Scientist: The site on this bacterial MoaD/ThiS family protein mixes nonpolar side chains with charged ones and exposed backbone. A nanobody has to cover the greasy parts without leaving polar groups stripped of water and unpartnered.

The target sequence is: MPTVHIPALFRERCGGAAAVQVEGRTLGELLLELDRRCPGIYGLIVENGAIRPELAIAIRGEVGTYSLDEPIDPDADVAIVPAIAGGRS

The starting nanobody is: QVQLQESGGGLVQPGGSLRLSCAASGFTFSDHDMYWVRQAPEKGLEWVSTIFDGDNPTYYKESVKGRFTVSRDNAKNTLYLQMNSLKPEDAAQYYCATDREDAGPHLSFYRGQGTQVTVSS

Modelled complex:
Amino acid sequence: MPTVHIPALFRERCGGAAAVQVEGRTLGELLLELDRRCPGIYGLIVENGAIRPELAIAIRGEVGTYSLDEPIDPDADVAIVPAIAGGRS
Amino acid sequence: QVQLQESGGGLVQPGGSLRLSCAASGFTFSDHDMYWVRQAPEKGLEWVSTIFDGDNPTYYKESVKGRFTVSRDNAKNTLYLQMNSLKPEDAAQYYCATDREDAGPHLSFYRGQGTQVTVSS
């Protein structure tokens, strides 16, 4: 079962949990299951079918711009990380 | 209220090391994820590293993996960045940052004034 690490900003929605194990074969499915455990968190992460530009996802420690169709391995470590970047175009 | 104060920057030769510190106050430090970001001349703000609260995992920009180590001391309200094997491209103003709790669905963050890291022979 994948493990999702929850940034401190969103933890109140997860009852204070810093990490949650949820099912999902894709990033999108994983985040929908996360919303069941953490009510309202999906809308904080996803907008218009994509990860909000203020956030990045780390999968197995690799931070990147992933689509919601990104495959997720059963034992994947997933983290939601604020994307603090600016000054470009 | 929230204050973040970076220190430990300086001038080093390529291959050298520096340890940056960030003193935090005005919030419950142990409940917050912390970030290091940097800005070089004529470039935008660039994310360097994240450490989640407690014993949570650390994450690094690919170009600094294996050379930089982020850590925290929650008893001292202090964030650290150990920078080894410094390269000219690491020269920048370095900032620590944390999320604002009242930002709603949009992230905004506090950061300090920064500390300058210069790498030259």
């Amino acid at each position: 079962m994948p493990t999702v690490h929850i940034p401190a900003l969103f933890r109140e929605r997860c009852g204070g949990a810093a990490a949650v194990q949820v099912e999902g074969r894709t990033l999108g499915e994983l985040l929908l299951e996360l919303d069941r455990r953490c009510p309202g968190i999906y809308g904080l992460i996803v907008e218009n079918g994509a990860i909000r530009p203020e956030l990045a996802i780390a999968i197995r420690g690799e931070v990147g711009t992933y689509s919601l169709d990104e495959p997720i391995d059963p034992d994947a470590d997933v983290a939601i990380v604020p994307a603090i970047a600016g000054g470009r175009s | 209220q929230v204050q973040l104060q970076e220190s430990g920057g300086g001038l080093v030769q390529p291959g050298g090391s520096l340890r940056l510190s960030c003193a935090a106050s005005g919030f419950t430090f142990s409940d917050h994820d912390m970030y290091w970001v940097r800005q070089a001349p004529e470039k935008g703000l660039e994310w360097v590293s994240t450490i989640f609260d407690g014993d949570n995992p650390t994450y690094y920009k690919e170009s600094v993996k294996g050379r930089f180590t982020v850590s925290r001391d929650n008893a001292k309200n202090t964030l650290y960045l150990q920078m080894n094997s410094l390269k000219p491209e690491d020269a920048a103003q370095y900032y620590c940052a944390t999320d604002r709790e009242d930002a709603g669905p949009h992230l905004s963050f506090y950061r300090g004034q920064g500390t300058q890291v210069t790498v030259s022979s």

Numbering runs sequentially along each chain, with no antibody scheme. What does D31W do in the binder's CDR1?

Colleague: It ranks worse, though all structures and outcomes here are computed rather than measured. Binder Asp31 only grazes target Ala8, and the tryptophan variant has no reliable pose, so the contacts leave the loss unexplained. The starting design remains the template, our best so far.

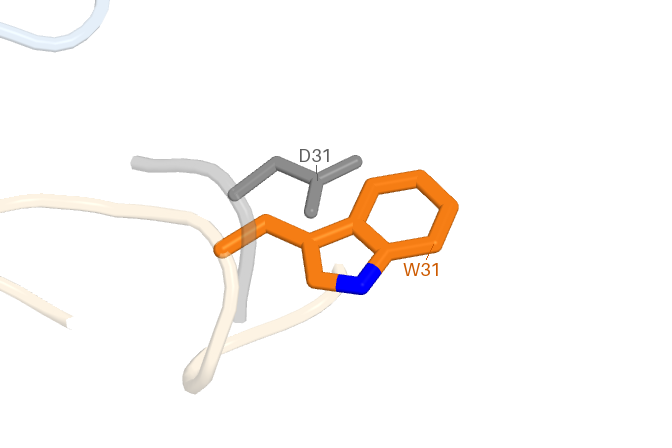
D31W is shown with the old side chain gray and the new one orange; target residues, blue in close-ups, are too distant to appear here. The close-ups each come from a single predicted structure, whose polar contacts are dashed; the discussion ignores those that don't recur across predictions.

Scientist: What about L107I in CDR3?

Colleague: The ranking is essentially unchanged. Both isomers rest against target Leu9, Glu54 and Leu55, suggesting that the shifted branch is tolerated, although binder Asp33 loses its packing on target Ala8. The template keeps leucine.

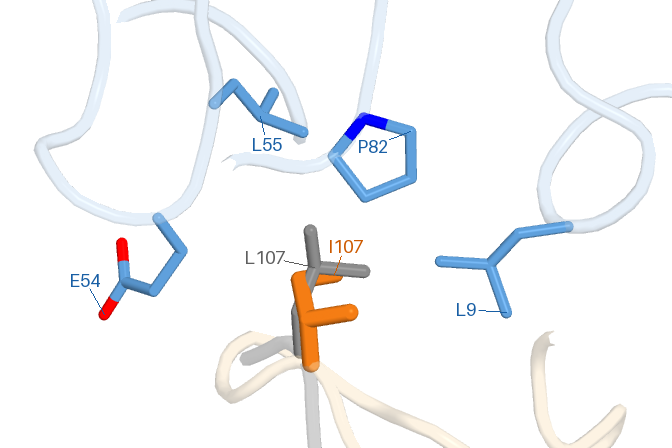
L107I is shown beside target Leu9, Glu54, Leu55 and Pro82.

Scientist: And P105H, in the same loop?

Colleague: That is predicted to destabilize the complex. Binder Pro105 skims target Leu44, Arg52 and Glu54, and the histidine variant cannot be placed with confidence. Proline may matter more for restraining the loop than for touching the target.

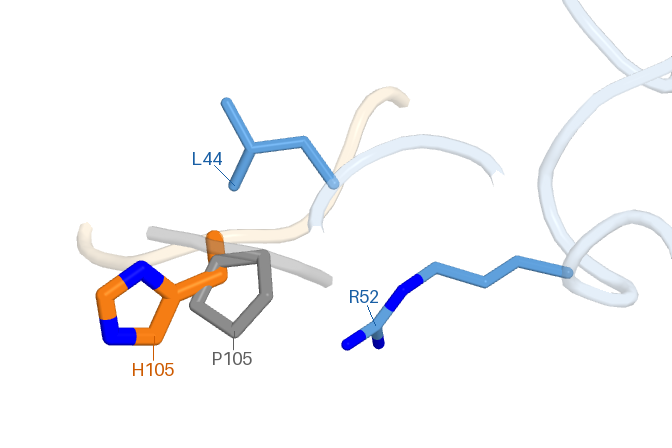
P105H appears with target Leu44 and Arg52.

Scientist: How does F109I fare, further along CDR3?

Colleague: It ranks worse. Binder Phe109 lies against target Ile84. The variant's pose is uncertain, but a smaller, branched side chain plausibly cannot replace the ring's broad surface.

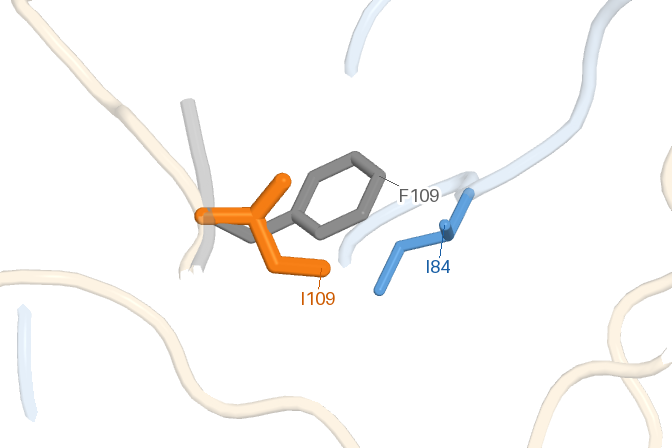
F109I is overlaid on the template's pose beside target Ile84.

Scientist: What happens with F52Q+P105F, in CDR2 and CDR3?

Colleague: The pair is predicted to destabilize the complex. It replaces binder Phe52, which covers target His5 and Val81, along with the loop's proline. No dependable pose emerges, and either mutation could be responsible.

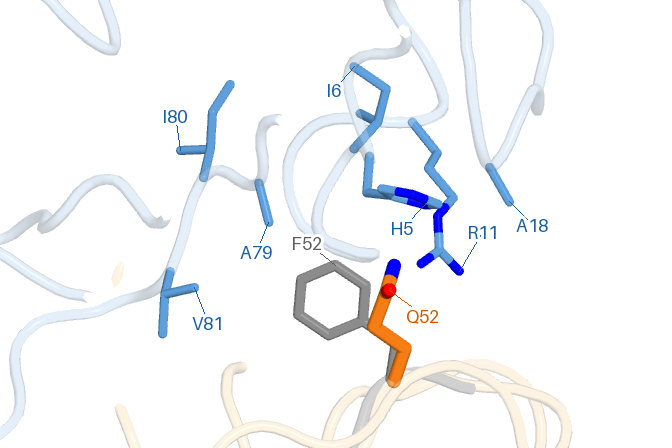
F52Q is overlaid on the template's pose near target His5, Ile6 and Val81.

Scientist: And D53S+D99T, also in CDR2 and CDR3?

Colleague: This variant ranks better and becomes the template. Binder Asp53 forms a salt bridge with target Arg11, whereas Ser53 makes a hydrogen bond to it. Binder Asp99 presses against target Leu9, whereas Thr99 only brushes target Leu9 and Pro82. The contacts alone don't explain the gain. Removing a charge beside nonpolar surface may lower the cost of shedding water, but neither mutation can be credited separately.

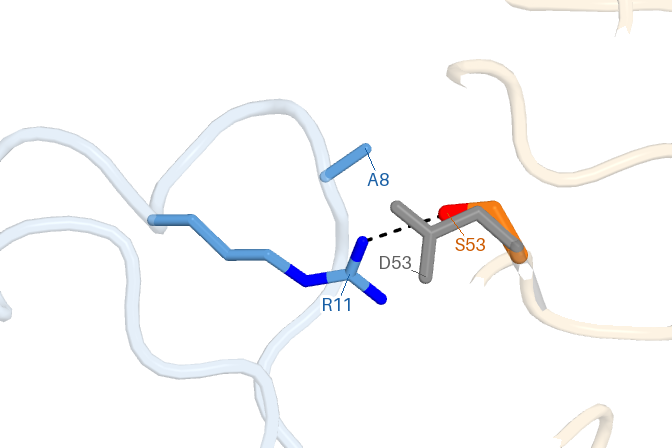
D53S is shown with target Ala8 and Arg11.

Scientist: What does F52R do on that template?

Colleague: It ranks far worse. Binder Phe52 here spans target His5, Pro7 and Val81. Arginine yields no trustworthy pose, and a flexible, charged chain is probably a poor substitute for a ring on this largely nonpolar patch.

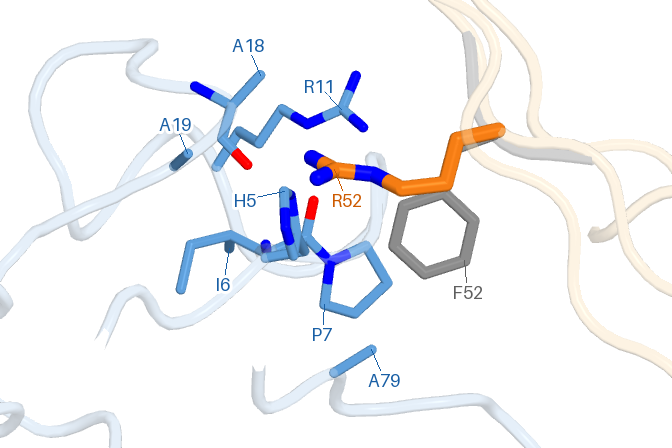
F52R is overlaid on the template's pose near target His5, Pro7 and Arg11.

Scientist: And S53P, next door?

Colleague: Proline is predicted to destabilize the complex severely. It removes the hydroxyl available for hydrogen bonding to target Arg11 and may also distort CDR2, though the modelled arrangement is too uncertain to tell.

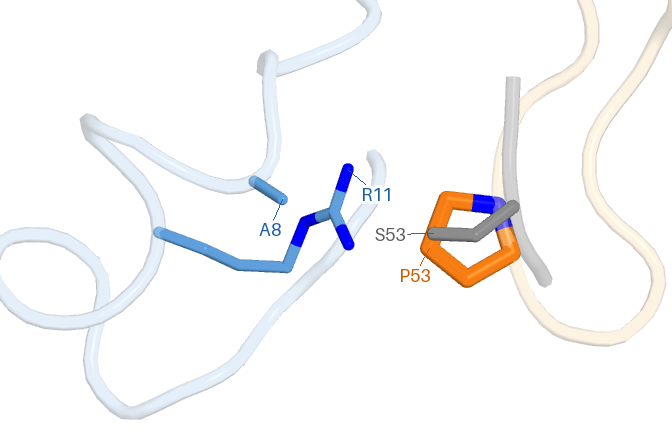
S53P appears beside target Ala8 and Arg11.

Scientist: What about G104S in CDR3?

Colleague: It ranks about level, so glycine stays. Binder Gly104 has no consistent target contact, and serine just reaches target Leu44, apparently too lightly to matter.

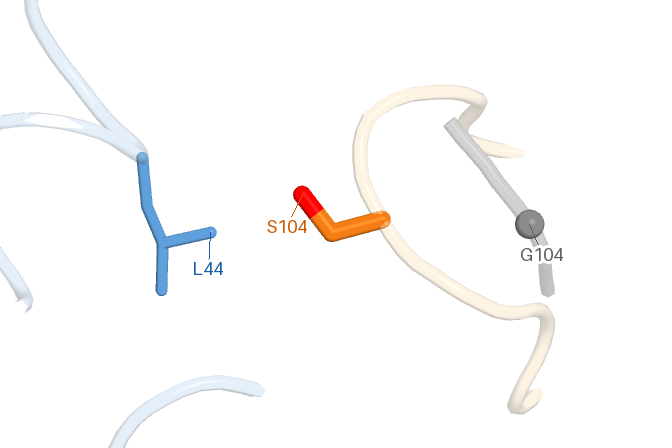
G104S is shown near target Leu44, with the old binder laid onto the new pose.

Scientist: How does T99W compare?

Colleague: It ranks worse. Tryptophan does settle against target Leu9 and Pro82, which threonine only brushes. Binder Tyr59 also gains a hydrogen bond to target Asp77, and binder Leu107 reaches target Leu55. However, binder Thr50 and Leu107 lose their packing on target Val81 and Pro82, respectively. The bulky ring may gain its contacts at the expense of the surrounding fit.

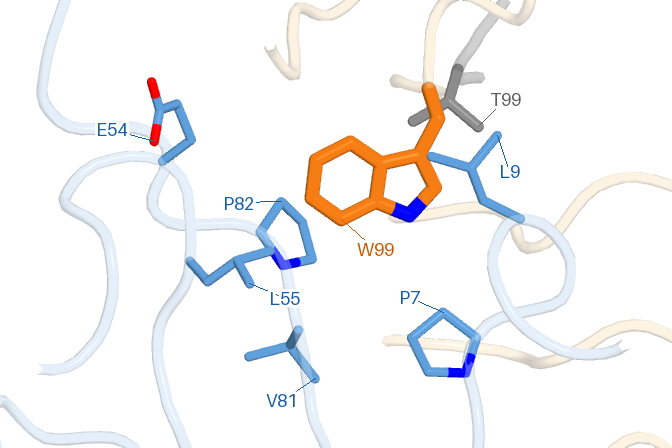
T99W is shown among target Pro7, Leu9, Val81 and Pro82.

Scientist: And Y59Q in CDR2?

Colleague: A large destabilization is predicted. Binder Tyr59 lies across target Ala58, Gly61, Val63 and Ala79, while the glutamine variant has no reliable placement. Those small residues probably offer a shelf that suits a flat ring much better than a polar amide.

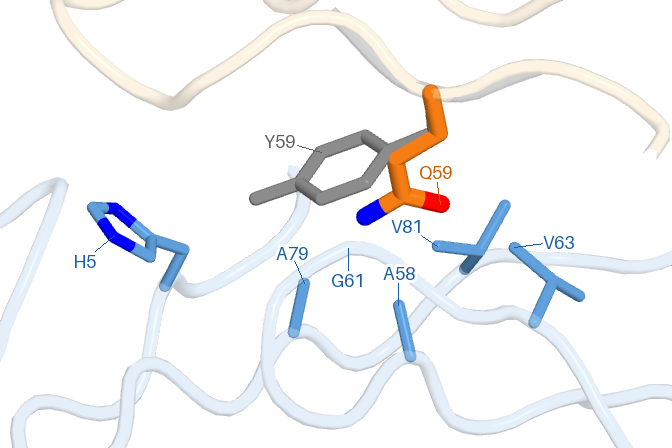
Y59Q is overlaid on the template's pose by target Ala58, Gly61, Val63 and Ala79.

Scientist: What comes of P105L+L107V in CDR3?

Colleague: Together they rank worse. Binder Leu105 gains packing on target Leu44, as does binder Thr99 on target Leu9. But where binder Leu107 meets target Leu9, Glu54 and Pro82, the shorter valine keeps only Leu9, and binder Thr50 loses target Val81. The losses may outweigh the gains, though the two mutations' effects can't be separated.

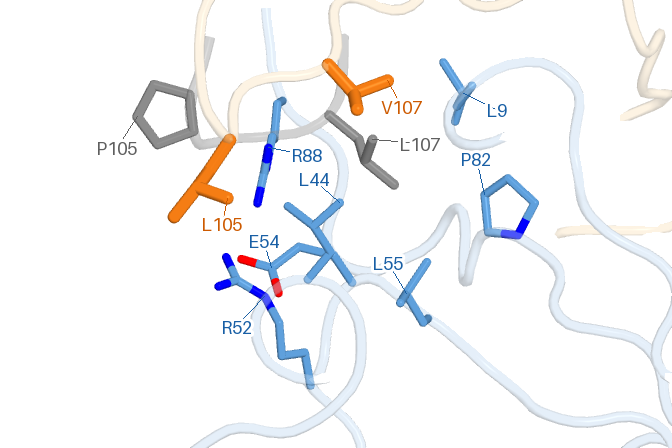
P105L+L107V is shown with target Leu9, Leu44, Glu54 and Pro82.

Scientist: Back in CDR1, what does D33Y do?

Colleague: It ranks far worse. Binder Asp33 sits against target Pro7 and Ala8, hydrogen bonds to that alanine's backbone, and forms a salt bridge with target Arg11. Tyrosine gives no convincing pose, presumably because a large neutral ring cannot reproduce this compact, charged network.

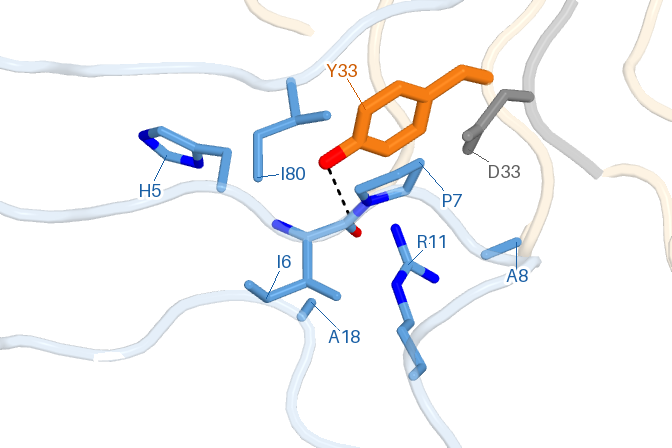
D33Y appears near target Pro7, Ala8 and Arg11.

Scientist: And G104I in CDR3?

Colleague: Isoleucine is predicted to stabilize the complex and joins the template. Where glycine has no steady partner, it nestles against target Leu9 and Phe10. Since serine makes little difference here, the gain likely comes from burying nonpolar surface rather than simply replacing glycine.

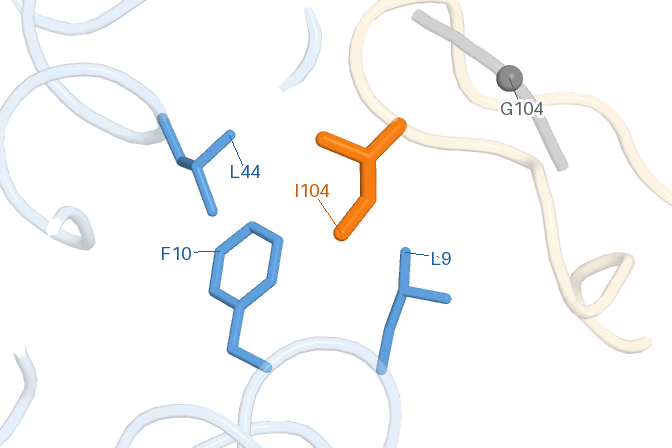
G104I is shown with target Leu9, Phe10 and Leu44, with the old binder laid onto the new pose.

Scientist: What about D55G in CDR2?

Colleague: It ranks better and is carried forward. Neither residue makes a lasting target contact, so the effect looks indirect, perhaps through a more relaxed turn. Binder Trp47, Thr99 and Leu107 gain packing on target Ile84, Pro82 and Leu9, respectively. Meanwhile, binder Thr50 loses target Val81, and binder Lys65 loses a hydrogen bond to the backbone of target Gly61.

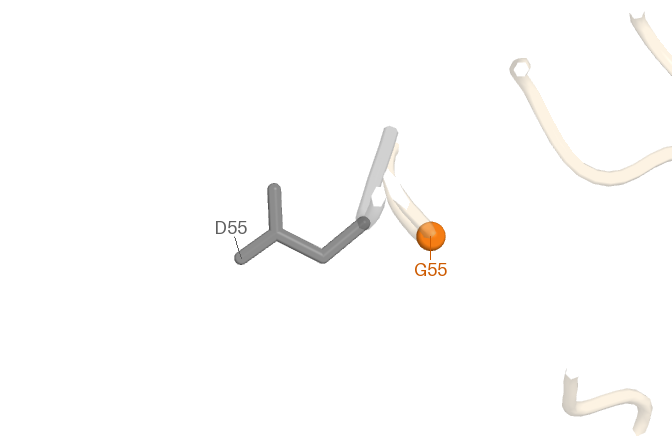
D55G is shown with no target residue near enough to draw.

Scientist: How does R100S+L107G fare in CDR3?

Colleague: This pair is predicted to destabilize the complex. Binder position 100 grazes target Leu9 either way, but Gly107 gives up leucine's contacts with target Leu9, Glu54 and Pro82. Binder Lys65 regains its hydrogen bond and binder Ala103 meets target Leu9, evidently without compensating. The missing leucine is a plausible cause, but this variant doesn't isolate it.

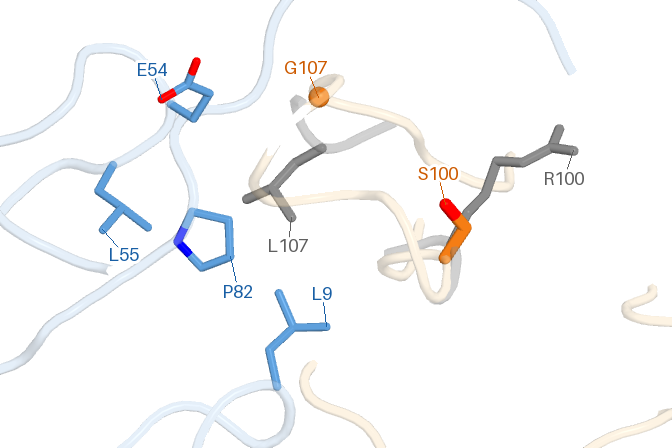
R100S+L107G appears with target Leu9, Glu54, Leu55 and Pro82.

Scientist: And Y35W in CDR1?

Colleague: The variant ranks better and becomes the template. Binder Tyr35 rests on target Pro82 and Ile84. Tryptophan gives up the isoleucine but keeps the proline and hydrogen bonds to its backbone. Binder Thr50, Phe52 and Phe109 also gain packing on target Val81, Ile6 and Ala83, respectively. The indole seems suited to covering nonpolar surface while offering its NH to a carbonyl.

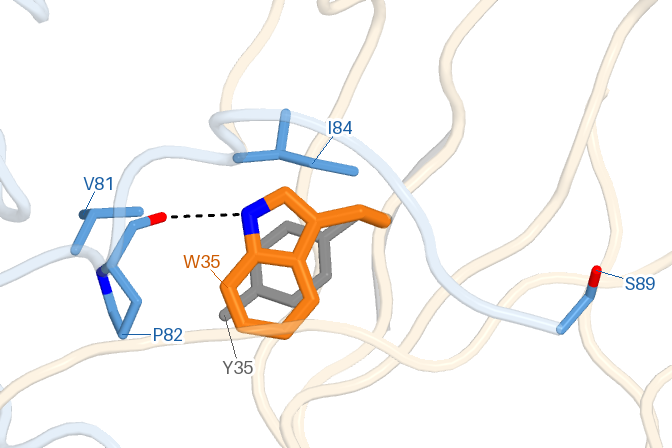
Y35W is shown beside target Val81, Pro82 and Ile84.

Scientist: What does I104S do in CDR3?

Colleague: It ranks worse, so isoleucine stays. Binder Ile104 leans on target Phe10, while serine finds no steady partner. Elsewhere, binder Trp35 loses its hydrogen bond to target Pro82 as binder Thr50 gains one, and several packing contacts shift. This again suggests that position 104 benefits from a nonpolar side chain.

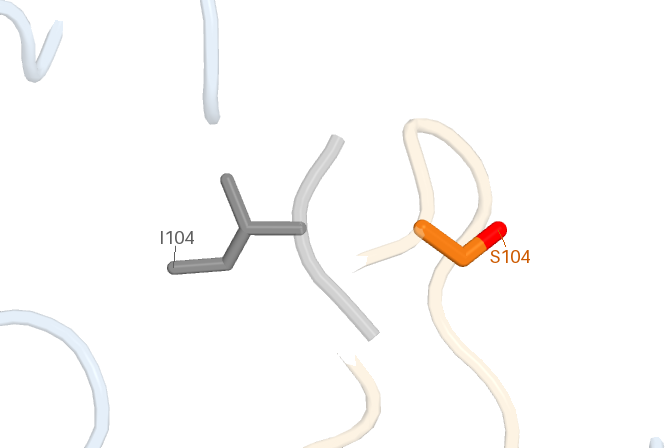
I104S is shown with the old binder laid onto the new pose and no target residue close enough to draw.

Scientist: Which design comes out best overall?

Colleague: The one carrying Y35W+D53S+D55G+D99T+G104I. It ranks far better than the start, and its interface is predicted with confidence.

Its sequence is: QVQLQESGGGLVQPGGSLRLSCAASGFTFSDHDMWWVRQAPEKGLEWVSTIFSGGNPTYYKESVKGRFTVSRDNAKNTLYLQMNSLKPEDAAQYYCATTREDAIPHLSFYRGQGTQVTVSS

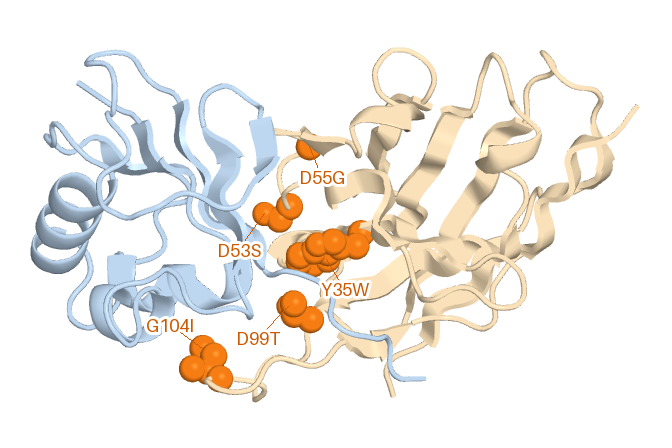
The final complex shows the target in pale blue and the binder in pale orange, with side chains that differ from the start as orange spheres.

Scientist: So what does this target want from a binder?

Colleague: The predictions favor aromatic rings over its nonpolar surface: binder Phe52 on target His5, Pro7 and Val81, binder Tyr59 on the shelf around target Ala58, and binder Phe109 by target Ile84. In CDR3 they favor aliphatic side chains, with Ile104 reaching target Phe10 and either leucine or isoleucine at binder position 107.

They also favor well-placed polar groups. Binder Asp33 and Ser53 engage target Arg11, and binder Trp35 hydrogen bonds to the backbone of target Pro82. The binder's Ser53 and Thr99 are favored as a pair, and its Gly55 appears to help indirectly.

On the binder, they argue against trading the rings at 52 and 59 for charged or polar chains, shrinking Phe109, putting bulky aromatics at 31, 33 or 99, placing proline at 53, or replacing Pro105. Extra contact appears to help only when the surrounding fit survives.